# Substitutions in a minibinder against a Bacillota acetyltransferase

The target is an acetyltransferase from Bacillota, possibly a single domain of it.

Target sequence: MNFRKANANDINELALLFKNLQDMHSKNVTNIFNQNIDECVVNDYINNVILNENYNFYIVEDKKKIIGAIEVITIIEKDNPVLKNREYALIDKLVVDNNYRGYGIGNRLIEYAEKDLKSRGIKEIEIYVWEFNRGALNLYEKKGYKTICRRMTKSI

Starting binder sequence: SSERLVRQFKAFFAMLDPDNPASPQKVKLFLEQRGDELVEAVAEGGDPVDKERILEILEDAAREFRRRGYNKIASDVKRLIREVRRQ

In silico complex, binder last:
């Protein structure tokens, strides 16, 4: 397995993986997400952002097939009267090909991303994860991530 | 083509979760990267229907960010809107 940053040649494979991730969210949060969105929407999104230096798409490939990906963005918070100045990273998306799940690939992607971000001076990392994703929640807790807020809902 | 720009702008904002704490930074970077391209494409005489579609997307985004208290980003989006309208 080879771990690296994505480049523009990876867009089509990334779009397939991230579409599968979006479909998983849509199936689990039906009152918020439309079902079965067009892959071209995901492809166009990745095209917009993949060359931006503040976006980091870390990938793992096996025999030249991309089998997992993580999207991380660097956030600069400054000049806010309420918030401290911070530079930190946020894991926005993490996906592993269904046929490759259960082999610790998600853990290794997170470790690769954390190592690269740390080498570039980033000392804090956050993640945005949906509650239905118990496997991802367990993975992040084992990696030392702690909950700092909750978004909660109720039908009335 | 102006249709390509509409599609790309629509896709960016469609994939954006306004409640995600990364979203303000994502918008800032997108405007820095693509804002001048949009203004230039409109100035070169793109389809007026596509101009109005992009403006509608940007107006909706600015309103949503202001509603959520991201006033700096909302102002940045409004500045792009004004520049596009001047073309």
């Amino acid at each position: 397995m080879n771990f690296r940053k994505a480049n523009a040649n990876d867009i089509n494979e990334l779009a397939l993986l991230f579409k599968n991730l979006q479909d998983m969210h849509s199936k689990n949060v039906t009152n918020i997400f439309n079902q079965n969105i067009d892959e071209c929407v995901v492809n166009d999104y990745i095209n917009n952002v993949i060359l931006n230096e503040n976006y980091n798409f870390y990938i793992v490939e096996d025999k030249k097939k991309i089998i997992g990906a993580i999207e991380v963005i660097t956030i600069i918070e400054k000049d806010n009267p309420v918030l401290k100045n911070r530079e930190y990273a946020l894991i926005d998306k993490l996906v592993v090909d269904n046929n490759y799940r259960g082999y610790g690939i998600g853990n290794r992607l997170i470790e690769y991303a954390e190592k690269d971000l740390k080498s570039r001076g980033i000392k804090e990392i956050e993640i945005y994860v949906w509650e239905f994703n118990r496997g991802a929640l367990n993975l992040y807790e084992k990696k030392g991530y702690k909950t700092i807020c909750r978004r909660m809902t109720k039908s009335i | 083509s102006s249709e390509r720009l509409v599609r790309q702008f629509k896709a960016f904002f469609a994939m954006l979760d306004p409640d995600n704490p990364a979203s303000p930074q994502k918008v800032k970077l997108f405007l820095e990267q693509r804002g001048d391209e949009l203004v230039e494409a409109v100035a070169e005489g793109g389809d007026p229907v596509d101009k109005e579609r992009i403006l509608e997307i940007l107006e909706d985004a600015a309103r949503e960010f202001r509603r959520r208290g991201y006033n700096k980003i909302a102002s940045d989006v409004k500045r792009l809107i004004r520049e596009v309208r001047r073309q």

Every structure and binding effect described here is a computer prediction, not a measurement.

## The binder's loop and its flanking helices

The binder's loop residue Asp19 rests against the target's Arg151 and forms a salt bridge with it. Should Asp19Leu be considered a gain-of-binding mutant relative to its parent, the best design so far?

No, it is predicted to lose binding, so the starting design remains the parent. Leucine still touches Arg151 and makes backbone hydrogen bonds to the target's Tyr128 and Arg151. It cannot pair with a positive charge, however, which probably explains the loss.

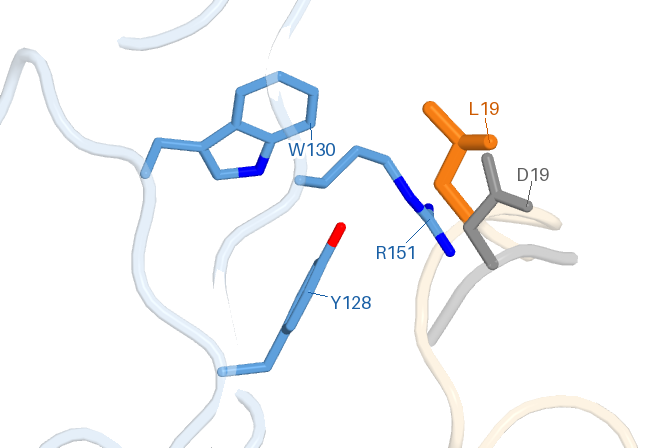
Asp19Leu near the target's Tyr128, Trp130 and Arg151, with the old side chain in gray, the new one in orange and target residues in blue. In every panel, a dashed line is a polar contact in that particular model; the text follows the consensus of the predictions, so the two can differ.

In the binder's first helix, Arg7 lies against the target's Asp44 and pairs with its charge. What's Arg7Tyr likely to do to binding?

It is predicted to diminish it sharply, and the mutant is discarded. Tyrosine leaves Asp44 for the target's Cys40, while the binder's Gln25 and Leu29 lose touch with the target's Ile73. The bulky ring may shift how the binder sits, so the lost salt bridge need not be the main cause.

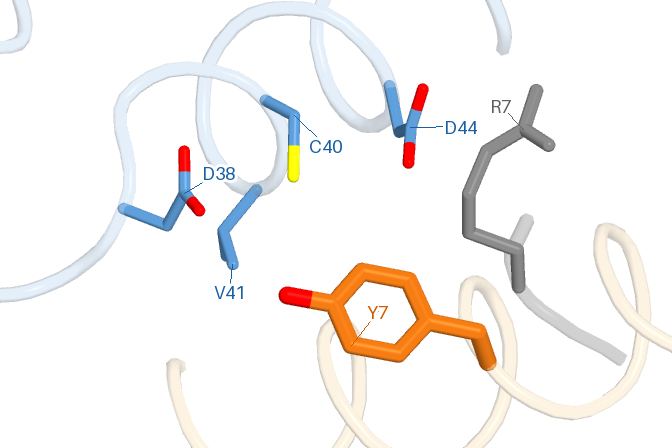
Arg7Tyr with the target's Asp38, Cys40, Val41 and Asp44.

Gln33, in the binder's second helix, hydrogen-bonds to the backbone of the target's Asn48. True or false: Gln33Phe would boost the binder's predicted affinity.

False; predicted affinity goes down, and the parent stays. Phenylalanine settles against the target's Leu51 and Asn52 but cannot make the hydrogen bond. The binder's Gln25 also loses its bond to the backbone of the target's Thr74. The new packing apparently fails to repay these polar contacts.

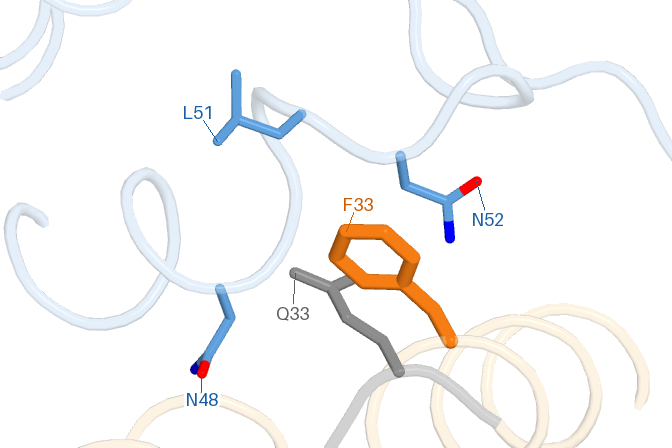
Arrangement of Gln33Phe and the target's Asn48, Leu51 and Asn52.

Asp19Tyr again replaces the binder's salt-bridge partner for the target's Arg151. Does it improve, impair or maintain predicted binding?

It likely impairs it and is not kept. The ring reaches the target's Ile32, Trp130 and Arg151, and the residue makes a backbone hydrogen bond to Tyr128. As with leucine, the broader contact seems not to make up for the missing negative charge.

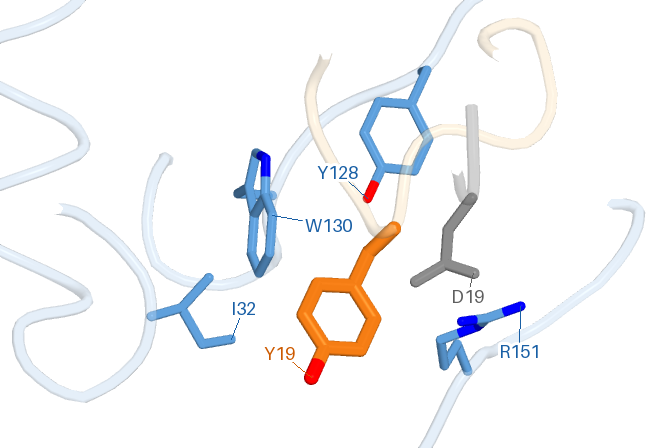
Asp19Tyr among the target's Ile32, Tyr128, Trp130 and Arg151.

## The binder's first helix

The binder's small Ala11 nestles against the target's Val41 and Asp44. Does Ala11Pro bring about stronger predicted binding than the parent's?

No, predicted binding weakens greatly, and the substitution is rejected. The mutant has no reliable modelled placement on the target, so its contacts cannot be read. Proline lacks the backbone NH that a helix needs, and it probably distorts this one just where it meets the target.

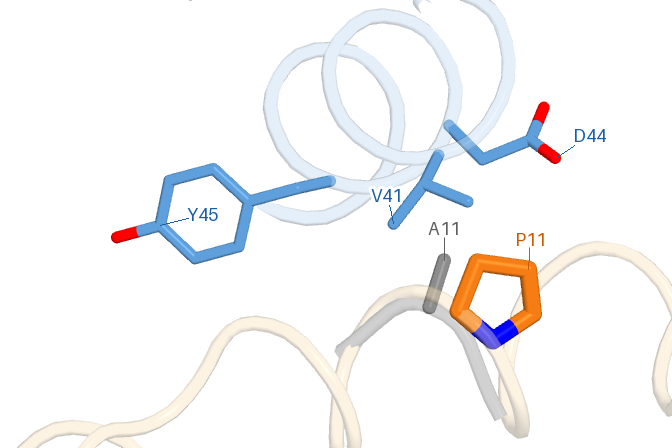
Ala11Pro laid onto the parent's pose, beside the target's Val41, Asp44 and Tyr45.

Arg7Glu reverses the charge of the binder residue that pairs with the target's Asp44. Should it be considered a gain-of-binding mutant?

No, predicted binding is neutral, and the parent is retained. Glutamate only grazes Asp44, but the binder's Arg4, one helical turn away, takes over the salt bridge. That stand-in may be why the reversal costs so little.

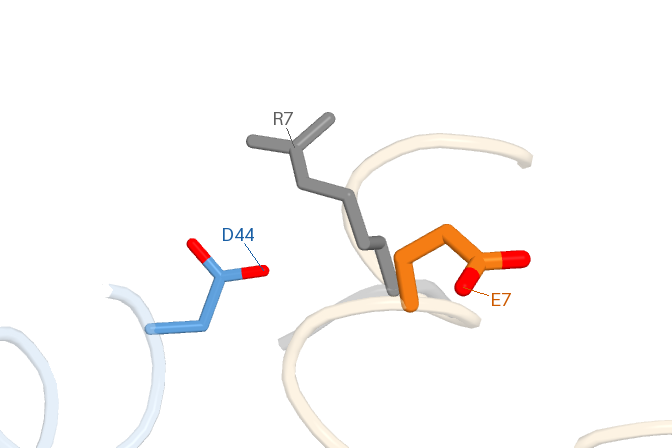
Arg7Glu next to the target's Asp44.

The binder's Gln8 makes a backbone hydrogen bond to the target's Asn48. What's Gln8Ser likely to do to binding?

Likely nothing, according to the prediction, so glutamine stays. Serine keeps the backbone bond and adds a hydrogen bond to Asn48 through its side chain, while the binder's Asp17 loses its bond to the target's Tyr128. A small polar residue seems sufficient here.

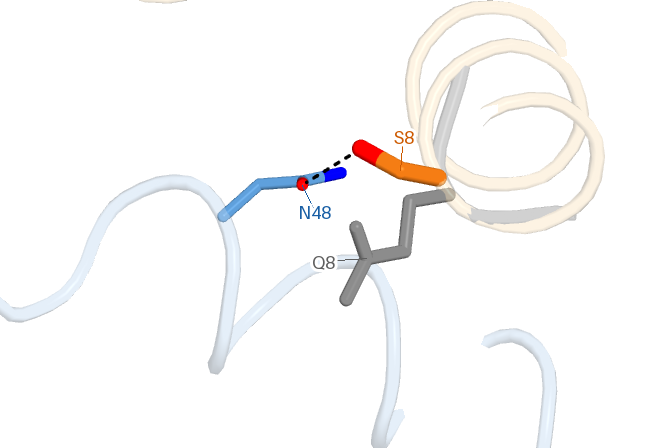
Gln8Ser next to the target's Asn48.

The binder's Met15 lies across the target's Val41, Val42 and Tyr45. True or false: Met15Glu would raise predicted affinity.

False; predicted affinity falls steeply, and the mutant is dropped. Glutamate keeps only Tyr45, and the binder's Ala11 also comes away from Val41. A carboxylate pays heavily for giving up its water, and this hydrophobic patch probably offers little in return.

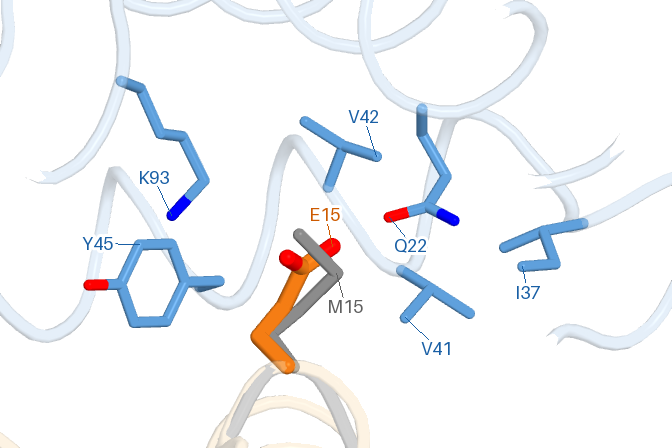
Met15Glu with target residues including Val41, Val42 and Tyr45.

## The loop between the binder's first and second helices

The binder's Asn20 hydrogen-bonds to the target's Asp92 and leans on its Tyr128. Estimate whether Asn20Ile improves, impairs or maintains binding.

The prediction is that it impairs binding, leaving the parent unchanged. Isoleucine still touches Tyr128 but offers Asp92 no hydrogen bond. The binder's Asp17 and Pro21 also lose their hold on the target's Tyr128 and Leu90, respectively, suggesting that the polar link helps seat the loop.

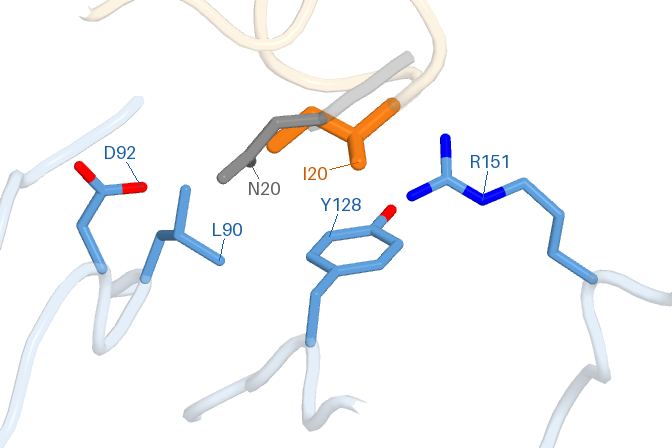
Asn20Ile among the target's Leu90, Asp92, Tyr128 and Arg151.

Asn20Leu replaces the same binder residue, with its contacts to the target's Asp92 and Tyr128, by a side chain closer to asparagine in shape. Does it bring about stronger predicted binding?

No, modelled binding weakens, and asparagine stays. Leucine keeps Tyr128, loses Asp92 and costs the neighboring loop residues the same contacts as isoleucine. The shared problem is therefore more likely the missing hydrogen-bond donor than the branching of the side chain.

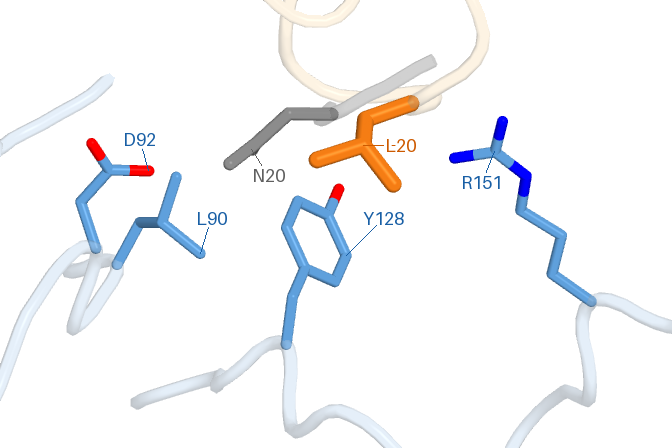
Asn20Leu among the target's Leu90, Asp92, Tyr128 and Arg151.

Pro18, in the same binder loop, has no lasting contact with the target. Should Pro18Phe be considered a gain-of-binding mutant?

Yes, it is predicted to gain binding and becomes the parent. Phenylalanine makes no lasting contact either, so its own interactions do not explain the gain. Elsewhere, the binder's Gln8, Phe12 and Asp17 now rest against the target's Asp44, Asn48 and Tyr128, respectively. Removing proline's backbone constraint may let the binder settle differently.

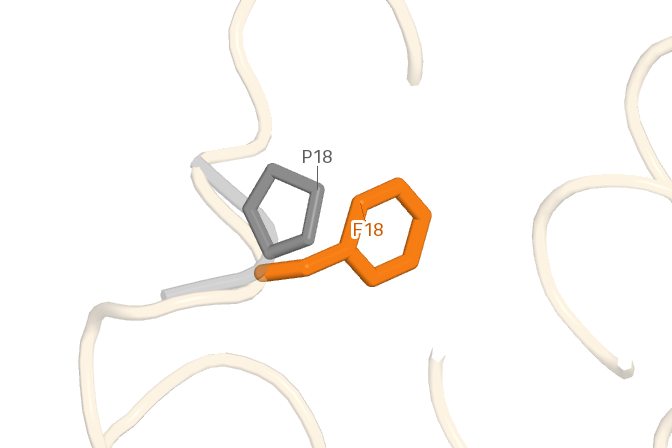
Pro18Phe, with no target residue close enough to be drawn.

In this parent, the binder's Asp19 still forms its salt bridge with the target's Arg151. What's Asp19Gln likely to do to binding?

It is expected to diminish it, so aspartate remains. Glutamine touches Arg151 without pairing with its charge, and the binder's Asp17 no longer rests against the target's Tyr128. Aliphatic, aromatic and neutral polar replacements all fall short, which points to the charge itself as the useful feature.

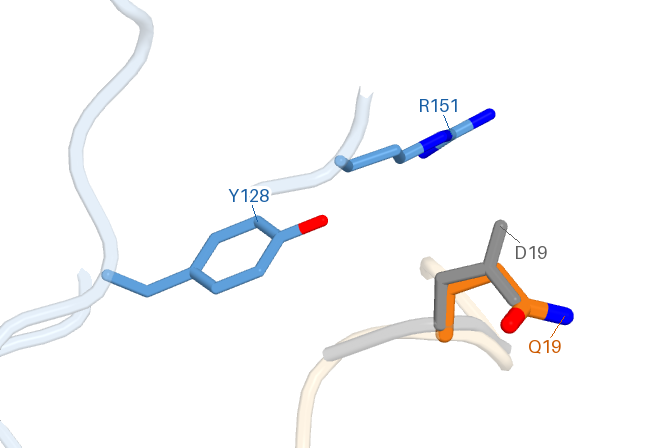
Asp19Gln beside the target's Tyr128 and Arg151.

## Both binder helices and a farther loop

Phe30, in the binder's second helix, only brushes the target's Asn48 in the current parent. True or false: Phe30Asn would boost predicted affinity.

True, predicted affinity goes up, and this mutant is the new parent. Asparagine hydrogen-bonds to Asn48, while the binder's Gln8 and Arg34 give up their bonds to it. The binder's Gln8, Ala11 and Gln33 gain contact with the target's Asn47, Tyr45 and Asn52, respectively. A compact amide probably suits this polar spot better than an underused ring.

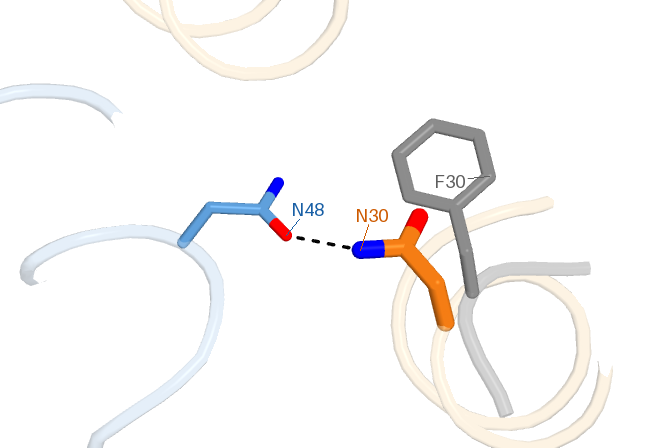
Phe30Asn next to the target's Asn48.

The binder's Met15 now sits against the target's Val41 and Tyr45. Estimate whether Met15Phe improves, impairs or maintains binding.

It likely maintains predicted binding, and methionine is kept. The ring holds both contacts and extends to the target's Gln22, Ile37 and Val42, but the binder's Asp17 loses the target's Tyr128, which may offset that. Taken with the glutamate mutant, this suggests that hydrophobic character matters more here than size.

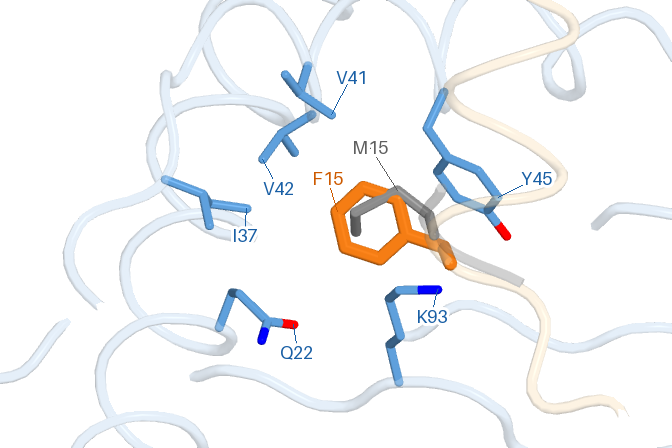
Met15Phe with target residues including Gln22, Ile37, Val41, Val42 and Tyr45.

Leu29, in the binder's second helix, touches the target's Asn54, Tyr55 and Ile73 and makes a backbone hydrogen bond to its Asn52. Does Leu29Tyr bring about stronger predicted binding than the parent's?

Yes, stronger binding is predicted, and the substitution is carried forward. Tyrosine gives up Tyr55 but keeps the other contacts, lies along the target's Thr74 and Ile75, and hydrogen-bonds to the backbone of Thr74 and Ile76. An exposed strand probably suits a residue that combines a flat ring with a hydroxyl. The gain comes even though the binder's Asp19 no longer rests against the target's Arg151.

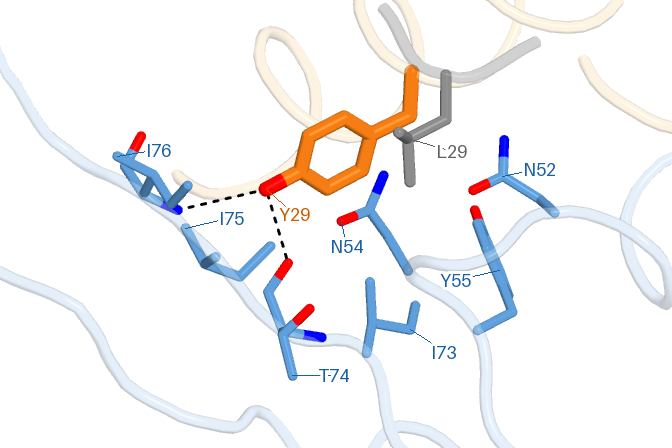
Leu29Tyr with the target's Asn52, Asn54, Tyr55 and the stretch from Ile73 to Ile76.

The binder's Gln8 now touches the target's Asp44 and Asn47 and has regained its backbone hydrogen bond to Asn48. Should Gln8Arg be considered a gain-of-binding mutant?

No, it loses binding in the prediction and is set aside. Arginine still touches Asp44 and Asn47, but it forms no salt bridge and loses the Asn48 bond that serine preserved. The binder's Tyr29 also loses the target's Ile75 and Ile76. The longer side chain may nudge the binder out of position, despite some regained loop contacts.

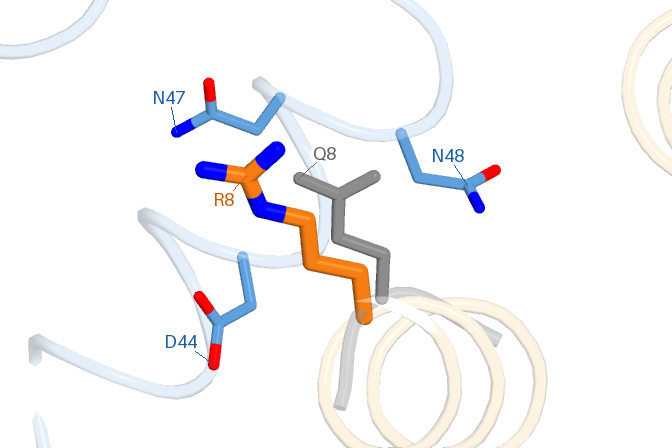
Gln8Arg beside the target's Asp44, Asn47 and Asn48.

The binder's Gly45 lies in a farther loop and makes no regular contact with the target. What's Gly45Ser likely to do to binding?

Likely nothing; predicted binding stays level, and glycine is retained. Serine also stays clear of the target, which probably explains the result. The binder's Tyr29 loses contact with the target's Ile75 at no evident cost.

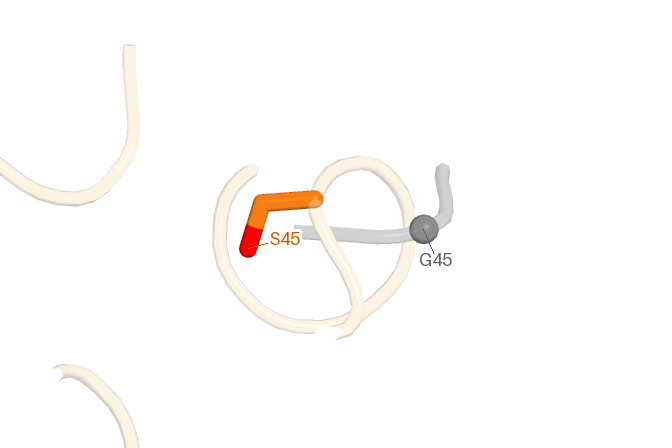
Gly45Ser, with no target residue close enough to be drawn.

## The whole interface

The best design carries Pro18Phe, Phe30Asn and Leu29Tyr. It is predicted to bind far better than the starting design, and its interface is modelled with confidence.

Final binder sequence: SSERLVRQFKAFFAMLDFDNPASPQKVKYNLEQRGDELVEAVAEGGDPVDKERILEILEDAAREFRRRGYNKIASDVKRLIREVRRQ

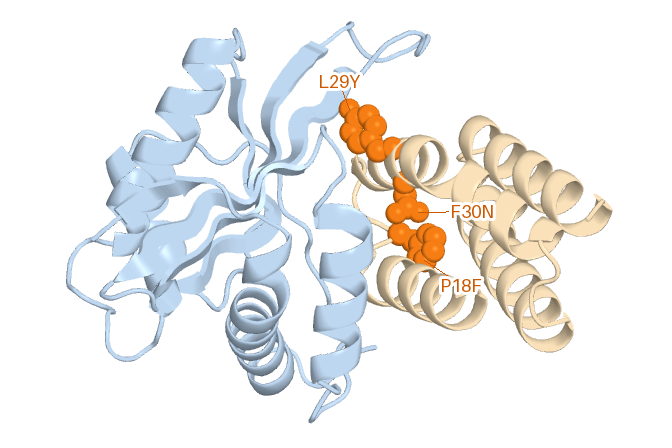
The whole final complex, with the target in pale blue, the binder in pale orange and the side chains that differ from the start as orange spheres.

Against the target's Val41, Tyr45 and Val49, the predictions favor a hydrophobic helix face made of the binder's Ala11, Phe12 and Met15. Position 15 also accepts phenylalanine. The polar rim calls for compact hydrogen-bonding residues near the target's Asn48: asparagine at binder position 30 and glutamine or serine at 8. The binder's Gln33 adds contact with the target's Asn52. A salt bridge to the target's Asp44 can come from the binder's Arg7 or Arg4.

Along the target's strand from Ile73 to Ile76, the predictions favor tyrosine at binder position 29, supported by the binder's Gln25 and Lys26, which also pairs with the target's Asp92. In the binder's loop, they prefer phenylalanine to proline at 18, aspartate at 19 and asparagine at 20. The last two preferences come from earlier parents; in the final design, the binder's Asp17 is what engages the target's Tyr128 and Arg151.

The predictions argue most strongly against proline at binder position 11, glutamate at 15 and tyrosine at 7. They also disfavor arginine at 8 and trading polar contacts for hydrophobic bulk at 19, 20 or 33.